Scientist: The target is the bleomycin resistance protein from Actinomycetes.

Target sequence: MDEEAIPVLRVADAAAAVRWYARLGFAAQWEHRFEPGLPAFVEVARGRVRLFLSEHAGDARPDTLVYLRVTDVDAVAAEFGVRVGEVPWAREVELRDPDGNRLRVGTPSG

Starting nanobody, numbered sequentially along the chain: EVQLVESGGGLVKPGGSLRLSCAASGFTVSKAFMAWFRQAPGKEREFVSAIYFYGGTYYADSVKGRFTISRDNAKNSLYLQMNSLRAEDTAVYYCAASLPDDGGSPFRYFKTYWGQGTLVTVSS

In silico complex, binder last:
């Protein structure tokens, strides 16, 4: 049993968000919705990294920033058509999901 | 066995308050998606409020500012505080819980359990 932290990101449309996060290598693990038309709550995962995507207005705040440490930021940059920036500790890109949440994705420097 | 038992319904005058309770057994309320629904005579069941396992809450527009959902993990119970009640709030109120269903599927599936309901009547 390993403890973990799972960010909760506010999204307007979970299905659209799931498709966007799939481009970052996340796959939907489960979705909860009490009835059609009510807000969804979804878990997505990329390896051991998990995120919750919530349509619930009172849950997470919009515009949340998450730093995602990955082994190959160049693959991410290629998928999104963006340039990799450099800082002293990492090579990074910053992405915005469809709801304005920011994903800063980095690979540690050497 | 999952069971949900509502209580606290009754007759109340417009503008009054009432607190509904839902005692849960067979699971822990803090580990489930919990909700209140209601059904007036001759109408479809409608969503009232939800609280899910991380504590976020959601309310139907018709009850925002008047109703408050909460839970008490020590008593394993869900509550609905209803203030400023109106005749249109008259309904049978149902407690609902959605729990993961691990029955061999590679994709997680949730099953929703319902209580038998408690009647709230708002009348002069």
């Amino acid at each position: 049993m390993d403890e973990e932290a799972i960010p909760v990101l506010r999204v307007a449309d979970a299905a659209a968000a799931v498709r966007w996060y799939a481009r970052l290598g996340f796959a939907a693990q489960w979705e909860h919705r009490f009835e059609p038309g009510l807000p969804a709550f979804v878990e997505v995962a990329r390896g051991r990294v998990r995120l919750f995507l919530s349509e619930h207005a009172g849950d997470a705040r919009p515009d949340t920033l998450v730093y995602l440490r990955v082994t190959d930021v160049d693959a991410v940059a290629a998928e999104f058509g963006v340039r990799v920036g450099e800082v002293p500790w990492a090579r990074e890109v910053e992405l915005r999901d469809p709801d304005g949440n920011r994903l800063r994705v980095g690979t540690p420097s050497g | 066995e999952v069971q949900l038992v509502e209580s606290g319904g009754g007759l109340v005058k417009p503008g009054g308050s009432l607190r509904l309770s839902c005692a849960a057994s067979g699971f822990t309320v803090s580990k489930a998606f919990m909700a209140w629904f209601r059904q007036a005579p001759g109408k479809e069941r409608e969503f009232v409020s939800a609280i899910y396992f991380y504590g976020g809450t959601y309310y139907a527009d018709s009850v925002k500012g008047r109703f408050t959902i909460s839970r008490d993990n020590a008593k394993n119970s869900l509550y609905l505080q209803m203030n400023s009640l109106r005749a249109e709030d008259t309904a049978v109120y149902y407690c609902a819980a959605s729990l993961p269903d691990d029955g061999g599927s590679p994709f997680r599936y949730f099953k929703t359990y319902w209580g038998q309901g408690t009647l709230v009547t708002v009348s002069s």

All structures and binding effects here are predictions from modelled interfaces, not measurements.

What does G56→Y do in the binder's CDR2?

Colleague: The glycine only grazes target D59. With tyrosine, predicted binding is stronger, and this variant becomes the current lead. The ring lies against target H56, G58 and D59, probably covering a loop that glycine has no side chain to reach.

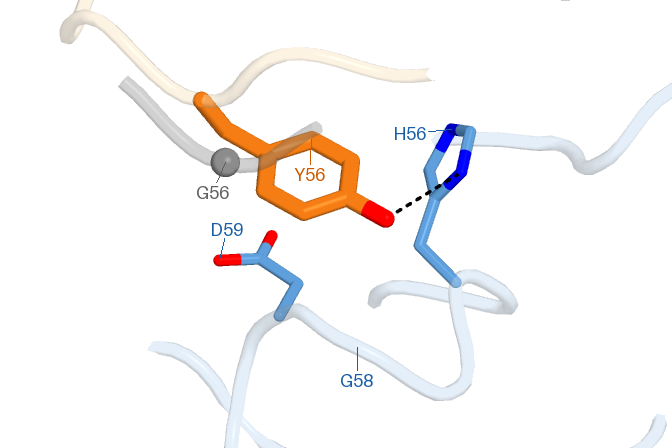
G56→Y beside target H56, G58 and D59, with the old residue gray, the new one orange and the target blue. These views use one predicted model apiece and draw its polar contacts as dashes; only those that persist from model to model count as bonds in the text.

Scientist: What about adding S98→H and P100→L in CDR3?

Colleague: S98 touches and hydrogen-bonds to target H32, while P100 has no stable contact. The pair gives a predicted gain and is carried forward. H98 keeps the bond and also reaches target F34, and L100 meets target W30. Covering these aromatics plausibly helps, though this variant cannot divide the credit.

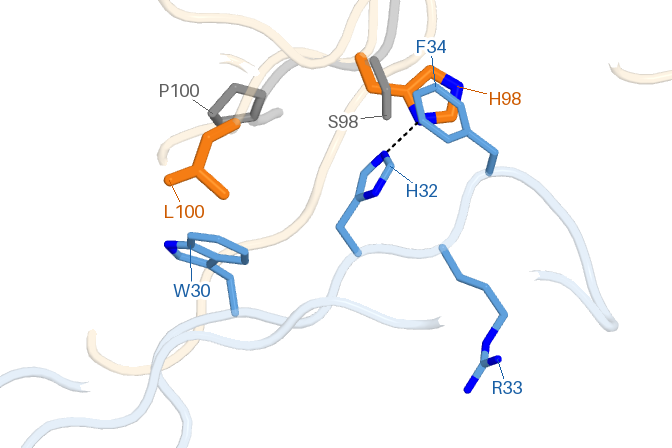
S98→H and P100→L with target W30, H32, R33 and F34.

Scientist: And Y58→L in CDR2?

Colleague: Y58 rests against target P39 and H56. The variant ranks worse than the current lead. Leucine only brushes target H56, suggesting that in this CDR2 setting it cannot cover the same surface.

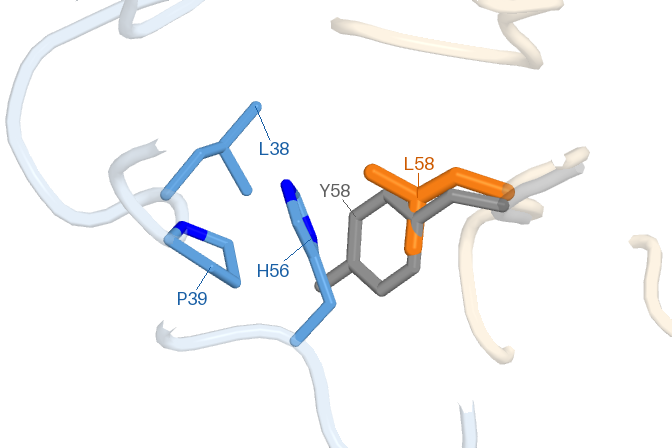
Y58→L near target L38, P39 and H56.

Scientist: Suppose Y56→S comes with F107→V in CDR3.

Colleague: Y56 covers target H56, G58 and D59, and F107 lies along target A28, Q29 and W30. Predicted affinity falls sharply. Serine makes no lasting contact, valine only skims target A28 and Q29, and binder F33 loses target W30 and F41. Either smaller side chain could be responsible.

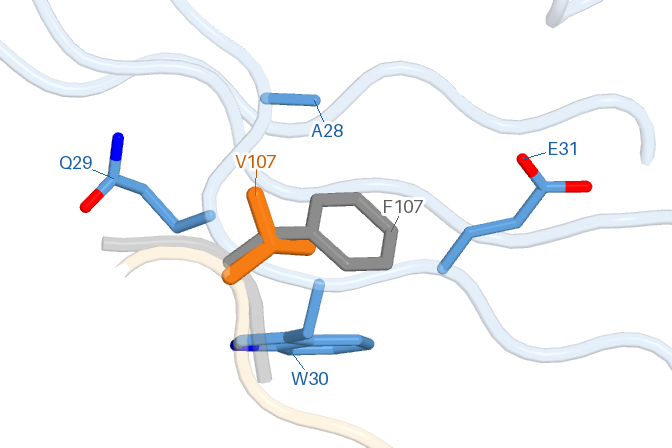
F107→V beside target A28, Q29, W30 and E31.

Scientist: What does Y56→S do alone?

Colleague: It takes the same ring off the target's H56 loop, and the predicted loss is again large. Serine finds no steady partner, binder F33 again loses target W30 and F41, and framework F37 loses target F34. In this lead, the tyrosine seems to help seat the wider interface.

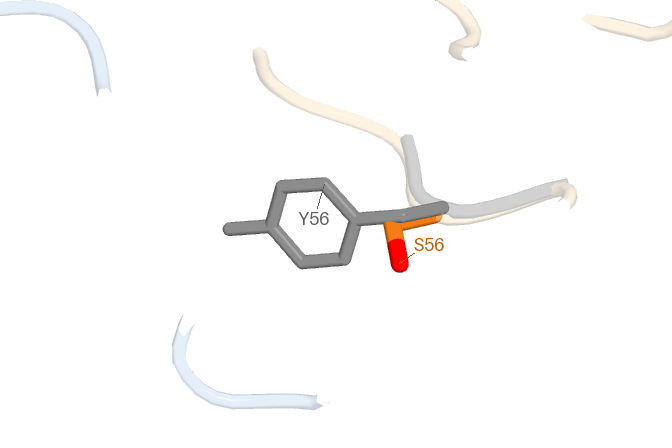
Y56→S, with the old binder laid onto the new pose.

Scientist: How about Y58→L with G104→S in CDR3?

Colleague: Y58 contacts target P39 and H56, whereas G104 has no regular partner. This is expected to be a weaker binder. Leucine meets target L38 instead, S104 adds no contact, and binder F33 and Y52 lose target F41. The result resembles Y58→L alone, so serine offers no evident rescue.

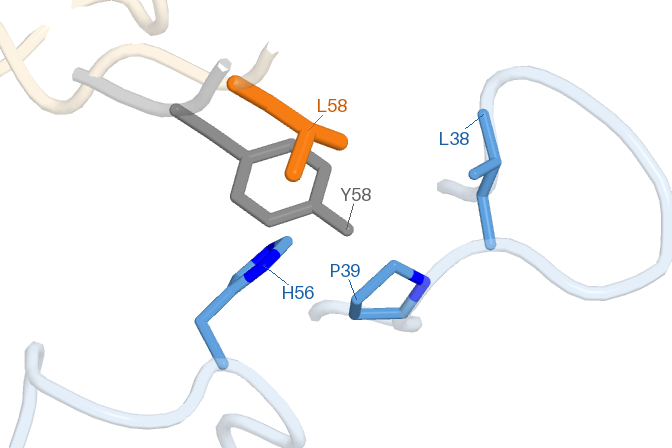
Y58→L with target L38, P39 and H56.

Scientist: What if CDR2 takes on charge, through F53→R and Y58→K?

Colleague: F53 sits against target F41 and F52, and Y58 against target P39 and H56. Predicted binding is much weaker. The binder cannot be placed reliably, so its new contacts are unknown. Burying charges on this largely nonpolar surface may be costly.

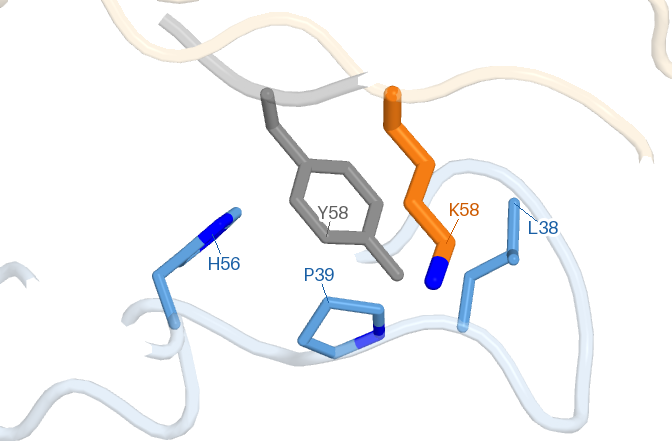
Y58→K near target L38, P39 and H56.

Scientist: And Y54→L, also in CDR2?

Colleague: Y54 touches target F41 and D59, hydrogen-bonding to the latter. The variant ranks far worse. Leucine retains only target F41. It has no hydroxyl to offer the aspartate, and nothing in this version of the loop appears to compensate.

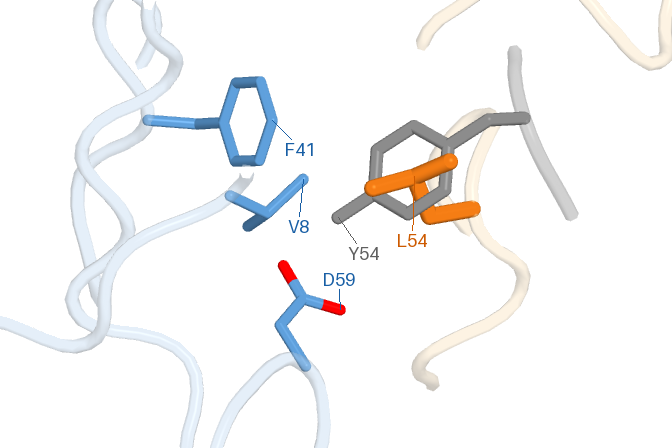
Y54→L beside target V8, F41 and D59.

Scientist: How does Y54→Q fare with Y58→V?

Colleague: Those tyrosines engage target F41 and D59, and target P39 and H56, respectively. There is a large predicted loss. Glutamine just grazes target F41 and valine target L38, while binder F33, Y52 and F53 lose aromatic contacts. The replacements probably leave too much space unfilled.

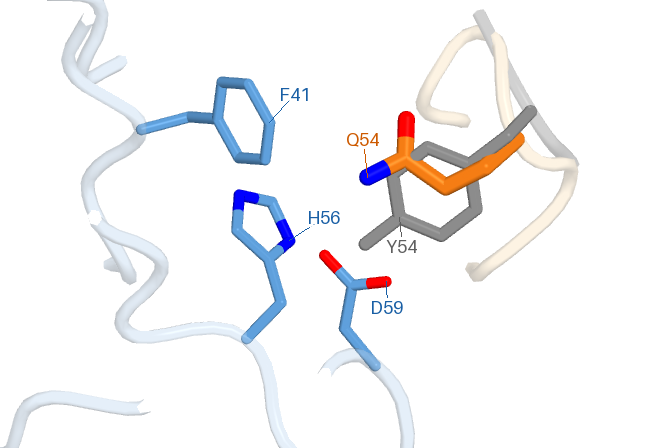
Y54→Q near target F41, H56 and D59, with the old binder laid onto the new pose.

Scientist: What happens with Y52→A, Y54→L, Y56→S and Y58→L together in CDR2?

Colleague: Y52 contacts target F34, F41 and H56, with a hydrogen bond to that histidine. Between them, the other tyrosines cover target P39, F41, H56, G58 and D59. Predicted affinity rises, and all four mutations join the current lead.

A52 touches target H56, L54 reaches target V8, F41 and D59, and L58 fits against target F34, P39 and H56. S56 now touches target H56 and hydrogen-bonds to target D59 and the A57 backbone.

Three of these mutations were predicted losses alone. Perhaps shrinking position 52 lets the loop settle differently, with serine taking over the bond to the aspartate. Y52→A is not isolated, however, so the credit belongs to the combination.

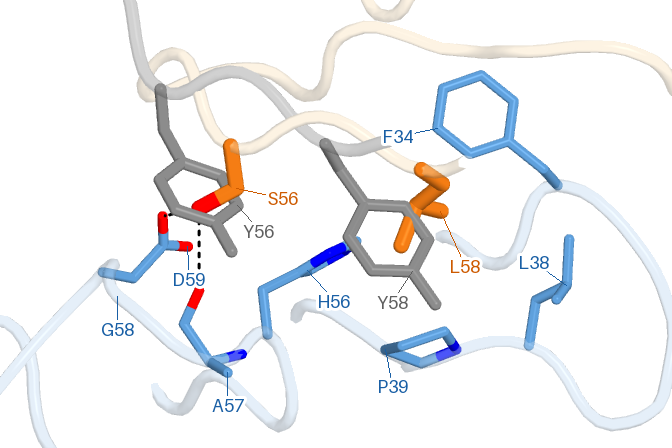
Y56→S and Y58→L among target F34, L38, P39 and H56 through D59.

Scientist: From that lead, what does L54→W do?

Colleague: L54 nestles against target V8, F41 and D59. Tryptophan is expected to make a much weaker binder. It keeps target F41, reaches H56 and hydrogen-bonds to D59, but gives up V8. Binder A52 also loses target H56, and the framework's F37 and F47 lose target E35. The bulky ring probably displaces its neighbours, at a cost the new bond cannot repay.

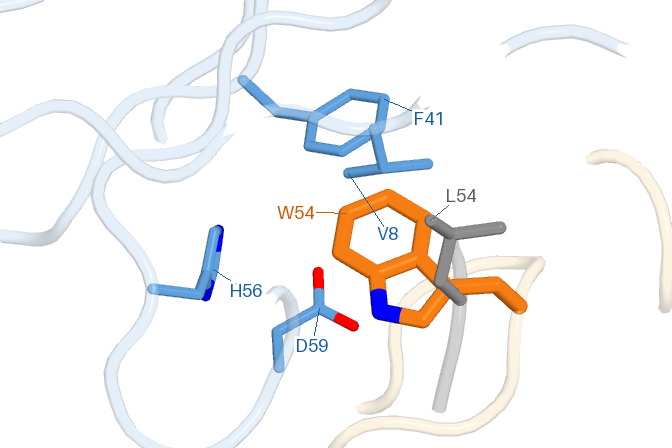
L54→W with target V8, F41, H56 and D59.

Scientist: What about F33→Y in CDR1, along with L58→F, L100→Y and F107→Y?

Colleague: F33 sits among target W30, H32, F34 and F41. L58 touches target F34, P39 and H56, L100 meets target W30, and F107 spans target A28 through W30. The combination ranks far worse. Y33 loses target W30 and F41, F58 loses target F34, and neither new CDR3 tyrosine holds a contact. Extra bulk and hydroxyls may fit poorly, but no single cause can be assigned.

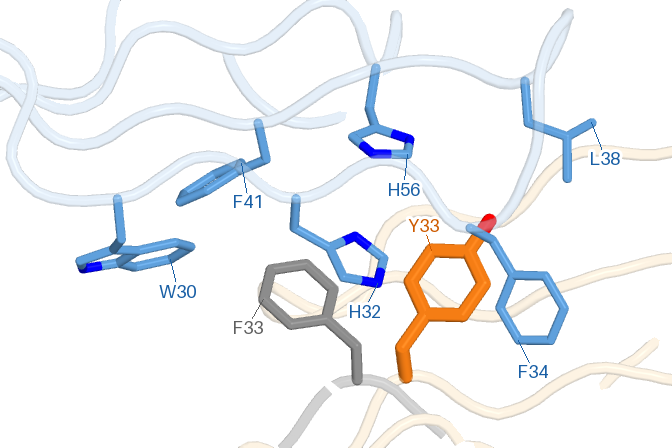
F33→Y among target W30, H32, F34 and F41.

Scientist: And P106→T in CDR3?

Colleague: Proline only skims target A28 and Q29. Predicted binding is about the same, so the current lead stays. Threonine brushes target Q29, suggesting a peripheral position where neither side chain contributes much.

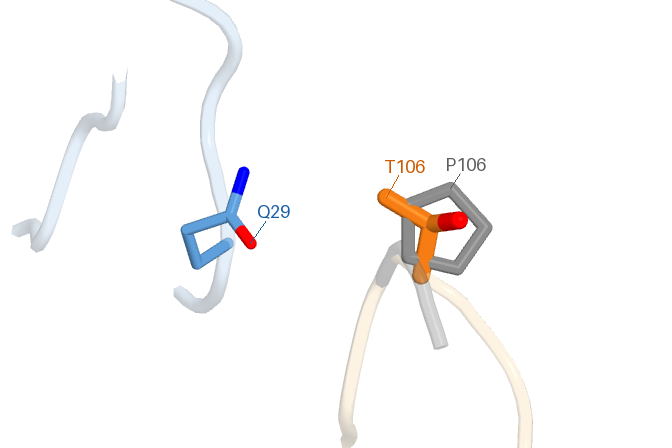
P106→T beside target Q29.

Scientist: Suppose H98→S is paired with F107→V.

Colleague: H98 hydrogen-bonds to target H32 and leans on target F34, while F107 covers target A28 through W30. Predicted affinity falls. Serine keeps the bond but misses target F34, and valine has no stable contact. Lost packing at either site could explain it.

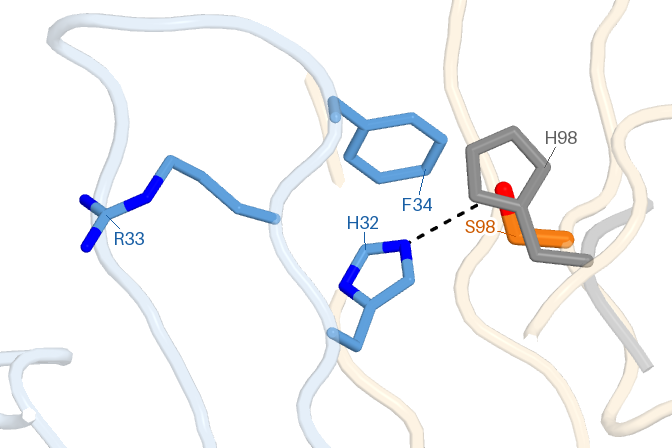
H98→S with target H32, R33 and F34.

Scientist: What about H98→S by itself?

Colleague: That replaces just the histidine spanning target H32 and F34, and it too is a predicted loss. The hydrogen bond survives, but the contact with target F34 goes, as does framework packing against target E35. Histidine's advantage therefore seems to lie in its ring.

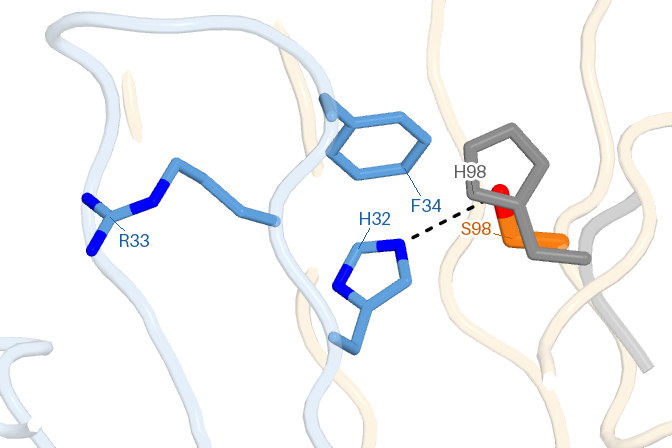
H98→S beside target H32, R33 and F34.

Scientist: And F33→Y by itself?

Colleague: Phenylalanine contacts target W30, H32, F34 and F41. With tyrosine, predicted binding is weaker. Only target H32 and F34 remain its partners, and binder A35 and A50 lose target F34. The hydroxyl is the only chemical difference, so this aromatic cluster probably lacks room or a polar partner for it.

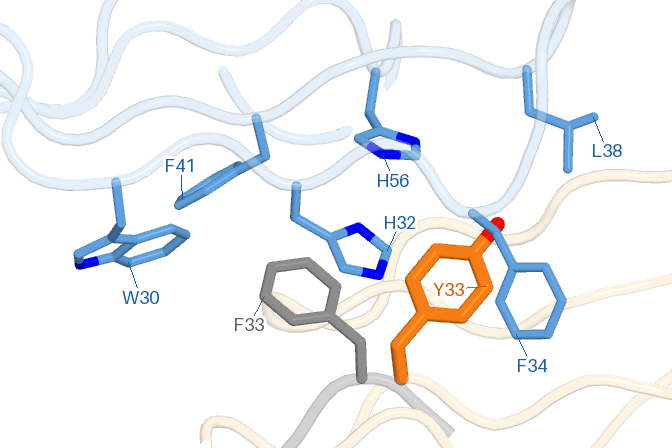
F33→Y near target W30, H32, F34 and F41.

Scientist: How do F33→Q, L54→A, S56→T and F107→Y fare together?

Colleague: F33 occupies that cluster, L54 touches target V8, F41 and D59, S56 bonds to target A57 and D59, and F107 lines target A28 through W30. The predicted loss is large. No dependable binding arrangement emerges, so contacts cannot explain it, though removing nonpolar surface at binder 33 and 54 is a plausible contributor.

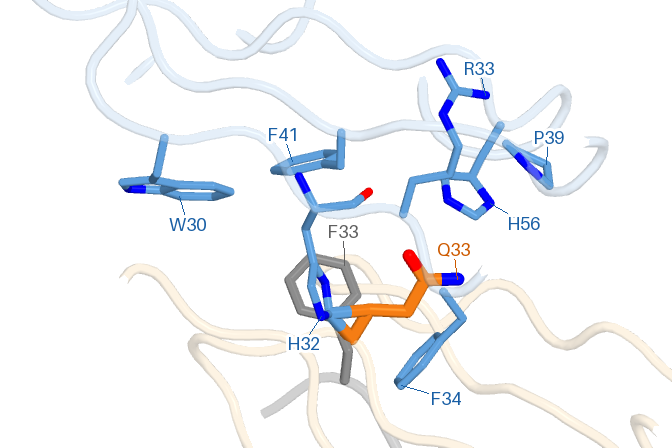
F33→Q among target W30, H32, F34 and F41.

Scientist: What about A35→G in CDR1, A50→Y and F53→I in CDR2, and F107→I?

Colleague: Both alanines touch target F34, F53 meets target F41 and F52, and F107 covers target A28 through W30. Predicted affinity drops steeply. Y50 reaches target F34, L38 and P39 and hydrogen-bonds to target H56, but binder L58 loses target F34 and H56. G35 and I107 make only glancing contact, and I53 loses target F52. The tyrosine may crowd L58 while the other mutations thin the packing.

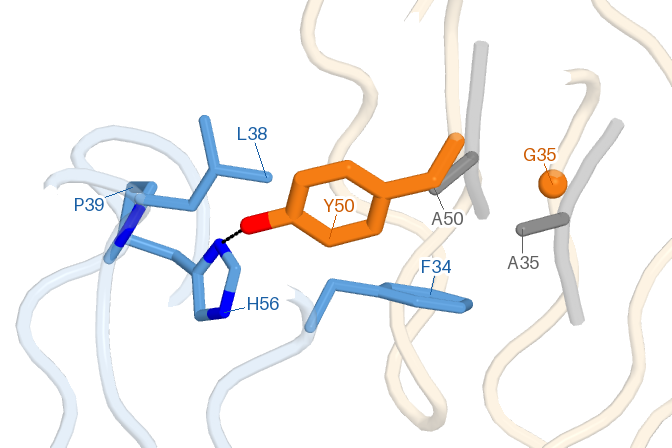
A50→Y and A35→G with target F34, L38, P39 and H56.

Scientist: Which design ranks best overall?

Colleague: The one carrying Y52→A, Y54→L, G56→S, Y58→L, S98→H and P100→L. It is expected to be a much stronger binder than the start, and its interface is predicted with confidence.

Final sequence: EVQLVESGGGLVKPGGSLRLSCAASGFTVSKAFMAWFRQAPGKEREFVSAIAFLGSTLYADSVKGRFTISRDNAKNSLYLQMNSLRAEDTAVYYCAAHLLDDGGSPFRYFKTYWGQGTLVTVSS

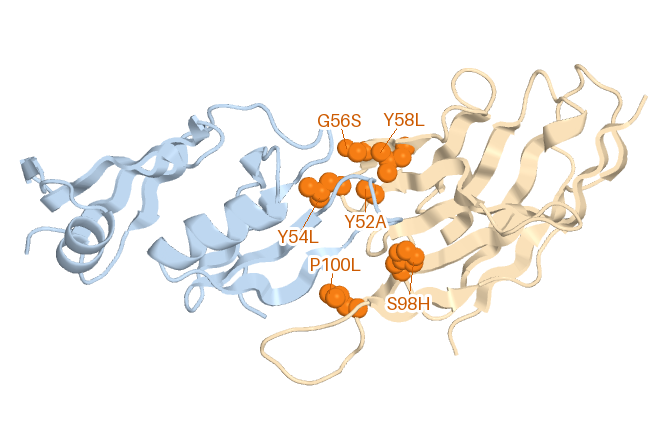
The final complex, with the target pale blue, the binder pale orange and side chains that differ from the start as orange spheres.

Scientist: So what does this target want from a binder?

Colleague: The predictions favor close packing around target W30, H32, F34 and F41. On the binder, that means phenylalanine at 33 and a histidine at 98 that both packs and hydrogen-bonds. A35, F47 and A50 help surround target F34, and F53 covers target F41 and F52. L100, F107 and F110 gather around target W30, although their individual contributions are not isolated.

In CDR2, they favor a matched set: small A52, leucines at 54 and 58, and S56 bonding to the target loop. Among the original tyrosines, those leucines and the serine each rank worse, so they need judging together.

They disfavor a hydroxyl at binder 33, tryptophan at 54 and paired positive charges at 53 and 58. Every variant replacing F107 also ranks worse, though always alongside other mutations. A new hydrogen bond is no assurance of a predicted gain when the packing around it is lost.